# Mutations in a nanobody directed at TsaE

The target was the tRNA threonylcarbamoyladenosine biosynthesis protein TsaE from a Kiritimatiellia bacterium.

Target sequence: MQPVESNPIPYRFYAAAETRAWAAAWAVGLPPGAVVALHGELGAGKTCFVQGMAEGLGIAGPVTSPTFTLLHEYGEPVRLIHMDAYRLSGPEEAEDLGFEEWLERGAILAVEWPERISPLLPSHTLHVYLELGEDVEERVLRITVGGGA

Starting nanobody, numbered sequentially like the target: QVQLVESGGGLVQTGGSLRLSCAASGRTFIIGSMGWFRQAPGKEREFVSSISFILDLTFYANSVKGRFTISRDNAKNTVYLQMNSLKAEDTAVYYCAAKDLDSSSDDGYRFTMYWGQGTQVTVSS

Structure prediction before any mutation:
């Protein structure tokens, strides 16, 4: 079964604050155990999007890129896991970091560079594509849902 | 004040169908989600299905995927759960739930969960 785009016309944001606000509003509606796979080149706004998600989930304080730490946990109890798979050797390392355990506990997972761990992504994964626009501050957002077999 | 009122529960035979309704009053929900949880005797309340208001994204627990369909009617502020191919293990009290931002927060990003009183679904052979 092919993935279905949730927004046939892409959303366009002209400031980081717009990206964060949209992500916050969107994240309020996510159920427990949702997985958000963030696609985009460096600088496309993936961590900004996760900061917005964290704000919508009621998490205080800054969200920082976990590129070197691999994973950050947010909330008490943990409500959001922010993982950066760029430096992972593959799905086995993500399993060692507790990927499946956090899903079973109902945390929402935000995964940057998700292609590194594609076999672990469940069929209900929400794929967020962030692309640079024509203007330096412009970002273009597309989301696909479904796409399991 | 916000109220969620479930209806449509009842007794049905295995393989049968039921349609649950949840009517919301007291506010209009535009951010967040509405959906269903269920609780069987001796078990913890578990997520069944929800619909997110941004992009109308629908979500299902694995145990109900393919059998249950969630939908909403914005004009009536109502969410529906069509339950097909019912099994004995679907027997539970089904609770409507709504999640929305709490606009009274100075932080701007706090949410409130609202719950209905529940409706009994019993599946017998």
């Amino acid at each position: 079964m092919q993935p279905v785009e949730s927004n046939p016309i892409p959303y366009r944001f002209y400031a980081a604050a717009e990206t964060r606000a949209w992500a916050a509003a969107w994240a309020v509606g996510l159920p427990p155990g949702a997985v958000v796979a963030l696609h985009g080149e460096l600088g496309a706004g993936k961590t900004c999007f996760v900061q917005g998600m964290a704000e919508g989930l009621g998490i205080a304080g800054p969200v920082t890129s976990p590129t070197f730490t691999l994973l950050h946990e947010y909330g008490e109890p943990v409500r959001l896991i922010h993982m950066d798979a760029y430096r992972l050797s593959g799905p086995e390392e993500a399993e060692d970091l507790g990927f499946e355990e956090w899903l079973e506990r109902g945390a929402i997972l935000a995964v940057e560079w998700p292609e590194r761990i594609s076999p672990l992504l469940p069929s209900h994964t929400l794929h967020v594509y962030l692309e640079l626009g024509e203007d330096v501050e412009e970002r273009v957002l597309r989301i696909t849902v479904g796409g399991g077999a | 004040q916000v109220q969620l009122v479930e209806s449509g529960g009842g007794l049905v035979q295995t393989g049968g169908s039921l349609r649950l309704s949840c009517a919301a009053s007291g506010r209009t929900f535009i951010i967040g989600s509405m959906g269903w949880f269920r609780q069987a005797p001796g078990k913890e309340r578990e997520f069944v299905s929800s619909i997110s208001f941004i992009l109308d994204l629908t979500f299902y627990a694995n145990s109900v995927k393919g059998r249950f369909t969630i939908s909403r009617d914005n004009a009536k502020n109502t969410v529906y759960l069509q339950m097909n191919s019912l099994k004995a293990e679907d027997t539970a009290v089904y609770y409507c739930a709504a999640k929305d931002l709490d606009s009274s927060s100075d932080d701007g990003y706090r949410f409130t969960m609202y719950w209905g009183q529940g409706t009994q679904v019993t599946v017998s052979s």

All structures and changes in binding were computed from modelled complexes, not measured.

Trial 1. The nanobody's CDR2 loop received lysine in place of Ser52, arginine in place of Ile54, tyrosine in place of Leu55 and glycine in place of Leu57. Predicted affinity fell sharply, leaving the starting nanobody as the working design. Ile54, Leu55 and Leu57 had together covered a largely hydrophobic patch including target Tyr11, Trp22, Trp26 and Ile143. The variant had no reliable pose, but added charge and a lost side chain plausibly suited that surface poorly.

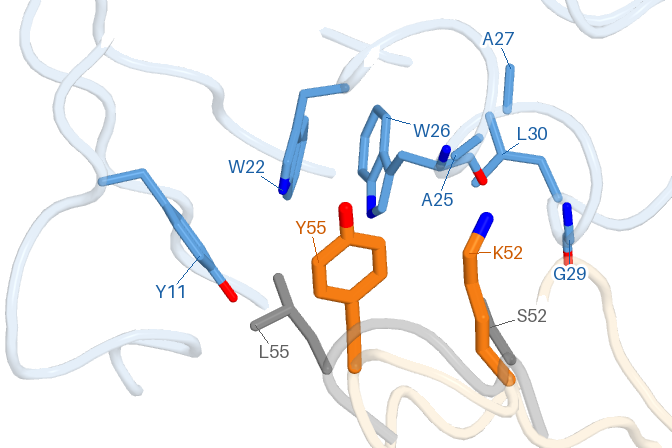
Tyr55 and Lys52 overlaid on the earlier pose near target Tyr11, Trp22 and Gly29, with old side chains gray, new ones orange and target residues blue. Each close-up shows one of several predicted models, with close polar atoms joined by dashes; only those that persist from model to model count as bonds in the text.

Trial 2. Phenylalanine in place of Leu55 was combined with three CDR3 mutations: arginine in place of Lys99, glutamate in place of Asp100 and threonine in place of Tyr109. Predicted affinity fell steeply. Lys99 had hydrogen-bonded to the backbone of target Val28 and Leu30, a geometry that arginine may not reproduce. Without a dependable model of the complex, the cause remained uncertain.

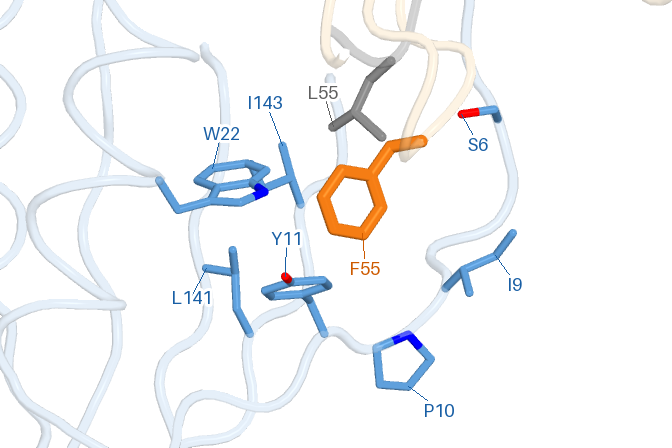
Phenylalanine in place of Leu55, near target Tyr11, Trp22 and Ile143.

Trial 3. Valine in place of Leu57 in CDR2 produced a large fall in predicted affinity. The leucine had rested against target Trp26. The shorter valine may have lacked the reach for this surface, although its position could not be established.

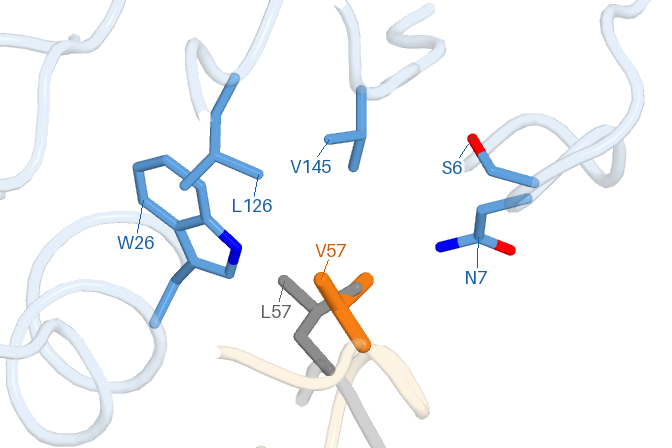
Valine in place of Leu57, near target Trp26, Leu126 and Val145.

Trial 4. With proline in place of Leu55, tyrosine in place of Phe59, glutamine in place of Lys99 and glutamate in place of Asp100, predicted affinity fell heavily. Phe59 in CDR2 had lain against target Pro31 and Leu126, nonpolar neighbours that offer a hydroxyl little. Proline might also have distorted the loop, but no credible pose was available to support either explanation.

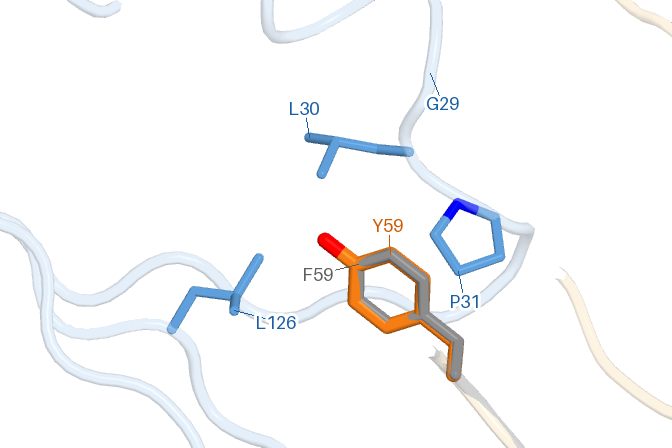
Tyrosine in place of Phe59, overlaid on the earlier pose near target Pro31 and Leu126.

Trial 5. Serine in place of Gly32 in CDR1 accompanied lysine in place of Ser52, leucine in place of Ile54 and phenylalanine in place of Leu55. Predicted affinity fell far below that of the working design, and the binding geometry was unresolved. Ile54 had fitted against target Trp22, Ala25 and Trp26. Keeping positions 54 and 55 hydrophobic was not sufficient in this combination.

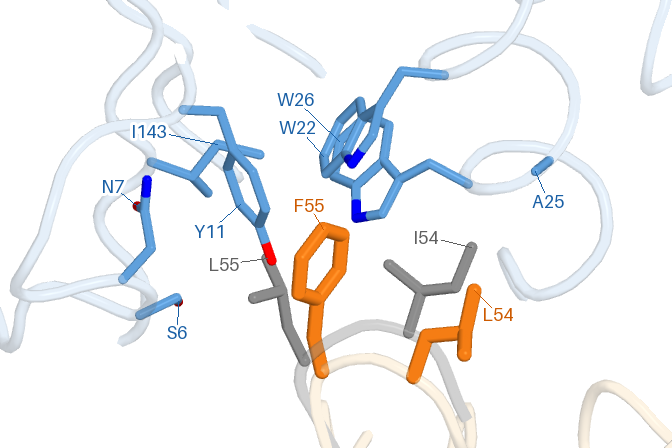
Phe55 and Leu54 overlaid on the earlier pose near target Tyr11, Trp22 and Trp26.

Trial 6. Isoleucine in place of Tyr109 in CDR3 made predicted affinity fall sharply. The tyrosine had only grazed target Gly58, and the variant could not be placed reliably, so the contacts did not explain the loss.

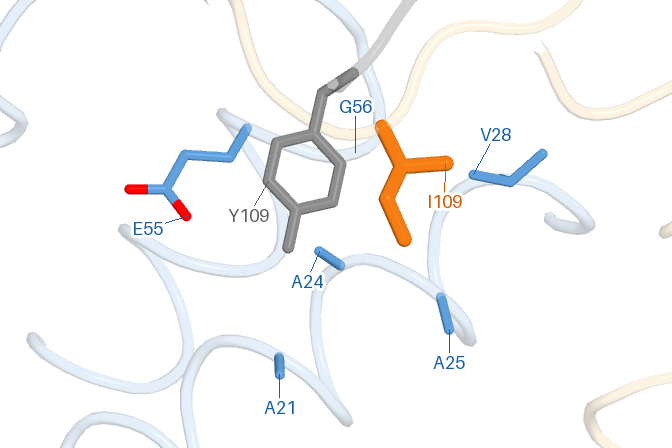
Isoleucine in place of Tyr109, overlaid on the earlier pose near target Ala24, Val28 and Glu55.

Trial 7. Glutamine in place of Gly32 was tested alone, and predicted affinity fell steeply. The glycine had made marginal contact with target Val28 and Gly29. No trustworthy pose emerged, perhaps because the surrounding nanobody residues did not accommodate the added side chain.

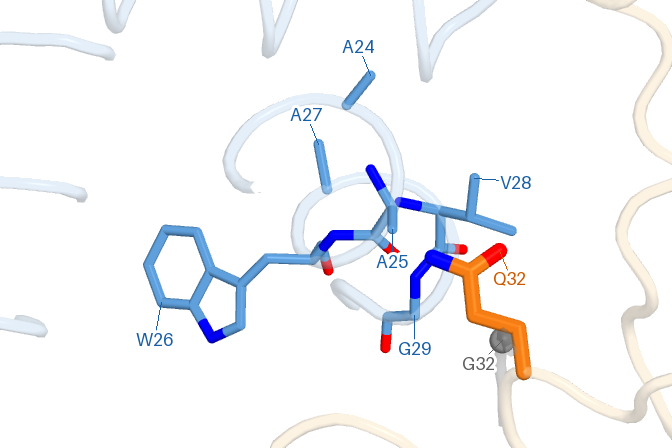
Glutamine in place of Gly32, overlaid on the earlier pose near target Ala25, Val28 and Gly29.

Trial 8. The mutations were tryptophan in place of Ile31, proline in place of Ser33, tyrosine in place of Leu55 and glutamate in place of Asp100. A large fall in predicted affinity followed. In CDR1, Ile31 and Ser33 had met a target helix at Ala25 and Gly29, respectively. A bulky ring and a rigid proline could have disturbed this close approach, though the variant's placement was uncertain.

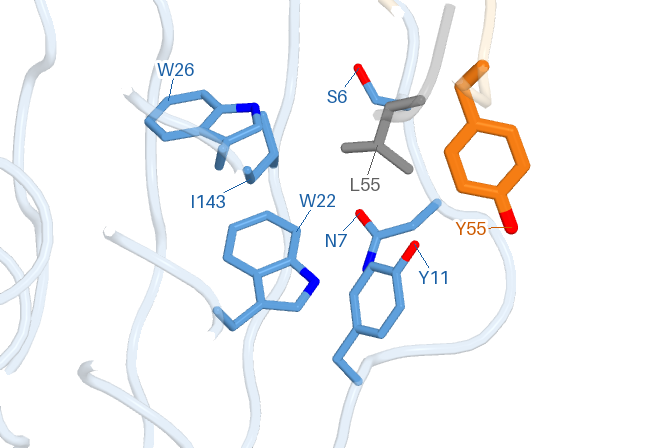
Tyrosine in place of Leu55, overlaid on the earlier pose near target Tyr11, Trp22 and Ile143.

Trial 9. The still unchanged working design received glutamine in place of Gly32, methionine in place of Ser52, phenylalanine in place of Leu101 and isoleucine in place of Phe111. Predicted affinity rose, and all four mutations were carried forward. Where glycine and serine had scarcely reached the target, Gln32 lay against its Ala25 and Val28, and Met52 against its Trp26, Gly29 and Leu30. In CDR3, Phe101 kept the leucine's contact with target Val28 and added Ala24 and Ala25. Ile111 settled against Val28, which the phenylalanine had only brushed. Fuller coverage of the helix's nonpolar face probably outweighed the loss of contact between nanobody Ile31 and target Ala25. No single mutation could be credited, and comparison with trial 7 suggested that Gln32 depended on its companions.

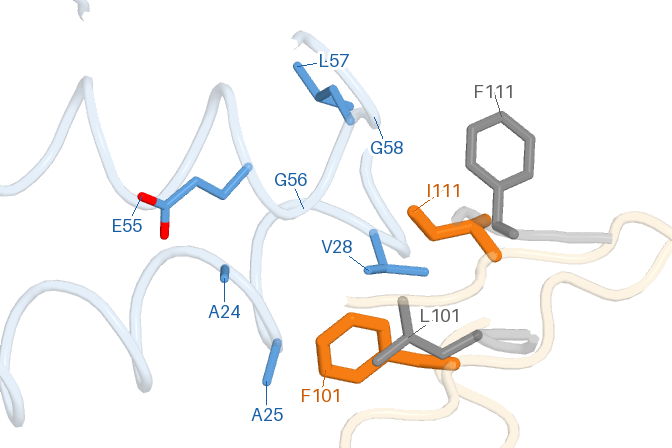
Isoleucine in place of Phe111 and phenylalanine in place of Leu101, near target Ala24, Ala25, Val28 and Gly56.

Trial 10. With asparagine in place of Ile111, predicted affinity rose sharply, and the variant became the working design. Asn111 retained the contact with target Val28 and added a hydrogen bond to the backbone of target Gly56. Nanobody Lys99 lost its bond to the Val28 backbone. The small amide probably suited this site because it could satisfy an exposed backbone group while still fitting beside the valine.

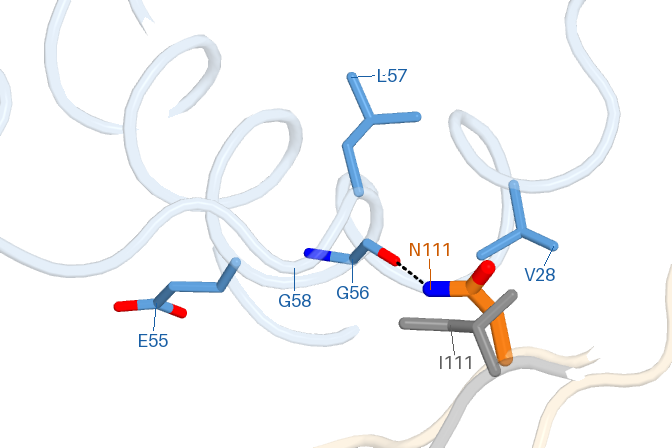
Asparagine in place of Ile111, near target Val28 and Gly56.

Trial 11. Tyrosine in place of Phe101 caused predicted affinity to fall, so phenylalanine was retained. Both rings contacted target Ala24, Ala25 and Val28, leaving the difference unexplained by contacts alone. One possibility was the cost of stripping water from a hydroxyl beside nonpolar side chains.

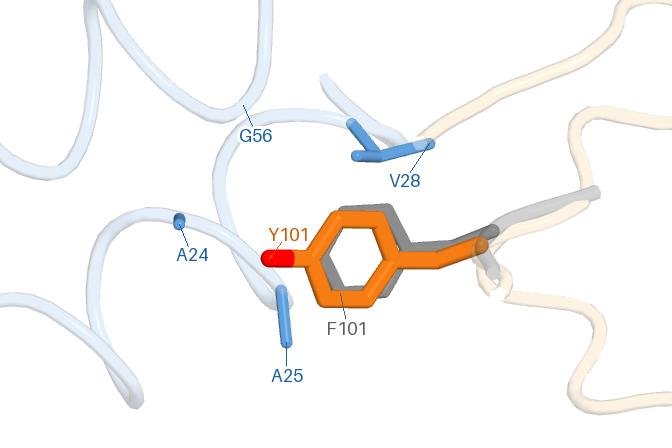
Tyrosine in place of Phe101, near target Ala24, Ala25 and Val28.

Trial 12. Tyrosine in place of both Ser50 and Phe59 was combined with proline in place of Tyr109 and arginine in place of Asn111. Predicted affinity fell heavily. Both new CDR2 tyrosines gained contacts, Tyr50 with target Pro31 and Tyr59 with target His124 and Val145. Arg111 hydrogen-bonded to the backbone of target Glu55 and Gly56 but left Val28. Tyr109 had by now been resting on target Ala24 and Glu55, whereas proline made no lasting contact. The pose shifted, and although nanobody Ser33 and Lys99 gained backbone hydrogen bonds, some packing on target Ala25, Val28 and Pro32 was lost. The new contacts apparently did not compensate.

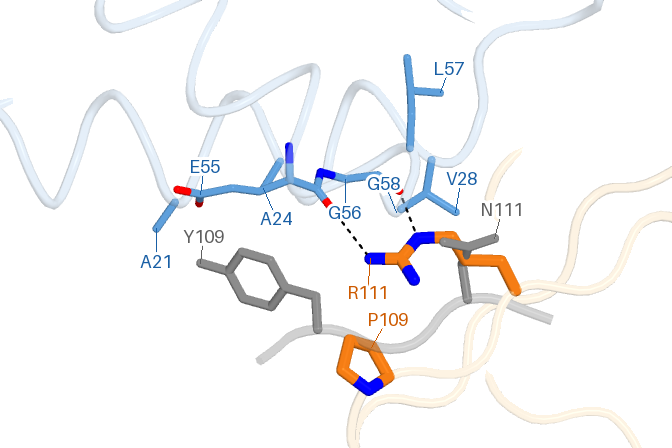
Arginine in place of Asn111 and proline in place of Tyr109, near target Ala24, Val28, Glu55 and Gly56.

Trial 13. With glutamine in place of Leu55, lysine in place of Phe59, alanine in place of Tyr109 and phenylalanine in place of Asn111, predicted affinity fell steeply. No convincing complex was obtained. Polar side chains had replaced those covering target Tyr11, Ile143, Pro31 and Leu126, and a phenylalanine side chain could not hydrogen-bond to target Gly56. Any of these changes may have contributed.

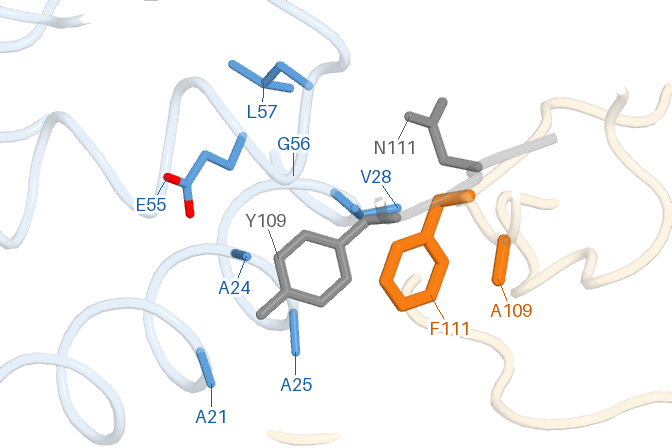
Phe111 and Ala109 overlaid on the earlier pose near target Ala24, Val28, Glu55 and Gly56.

Trial 14. The nanobody received alanine in place of Ser33, lysine in place of Leu57, leucine in place of Phe101 and serine in place of Tyr109. The fall in predicted affinity was large, and the pose was indeterminate. Possible causes included a charge where Leu57 had most recently touched target Val145, and the removal of two aromatic rings from around target Ala24.

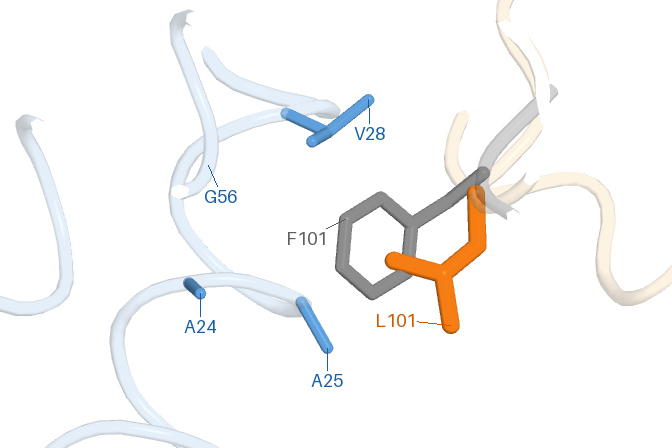
Leucine in place of Phe101, overlaid on the earlier pose near target Ala24, Ala25 and Val28.

Trial 15. Glutamate in place of Ile54 came with methionine in place of Leu55, histidine in place of Tyr109 and serine in place of Asn111. Predicted affinity fell sharply. Ile54 had sat against target Trp22 and Trp26, where burying a carboxylate would probably be costly, and serine may have been too short to reach target Gly56. The model gave no firm pose to confirm either idea.

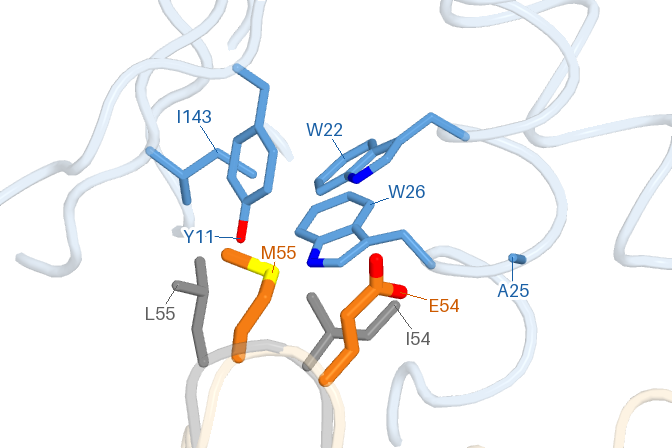
Met55 and Glu54 overlaid on the earlier pose near target Tyr11, Trp22, Trp26 and Ile143.

The best design came from trial 10 and carried Gln32, Met52, Phe101 and Asn111. Its predicted affinity was far above that of the starting nanobody, and its interface was modelled with confidence.

Final sequence: QVQLVESGGGLVQTGGSLRLSCAASGRTFIIQSMGWFRQAPGKEREFVSSIMFILDLTFYANSVKGRFTISRDNAKNTVYLQMNSLKAEDTAVYYCAAKDFDSSSDDGYRNTMYWGQGTQVTVSS

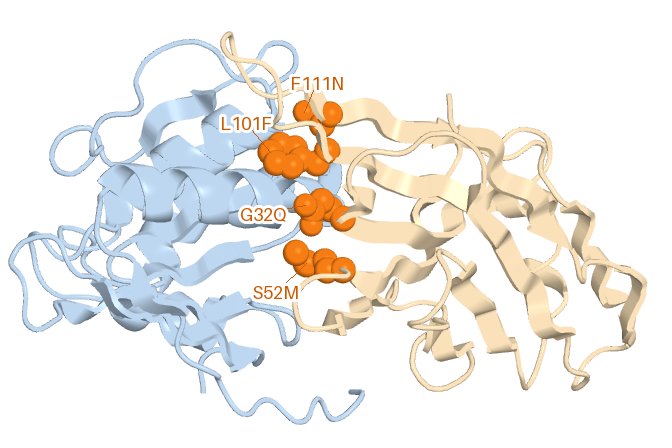
The final complex, with the target pale blue, the nanobody pale orange and side chains that differ from the start as orange spheres.

Overall, the predictions favored close, mostly nonpolar packing along the target helix from Trp22 to Gly29, supported by hydrogen bonds to nearby backbone. In CDR2, this meant hydrophobic side chains: Met52 on target Trp26, Ile54 on Trp22 and Trp26, Leu55 on Tyr11 and Ile143, Leu57 on Val145, and Phe59 on Pro31 and Leu126. Framework Phe37 and Phe47 extended this surface over target Pro32, while Gln32 and Ser33 in CDR1 lay against the helix. In CDR3, the predictions favored aromatic Phe101 and Tyr109 around target Ala24, with Lys99 bonded to the backbone of target Leu30 and a small amide at position 111 bonded to that of Gly56.

Single mutations argued against shortening nanobody Leu57 to valine, adding a hydroxyl to Phe101, replacing Tyr109 with isoleucine or introducing Gln32 alone. Combined mutations suggested, less directly, avoiding charges at the hydrophobic CDR2 positions and prolines in the contacting loops.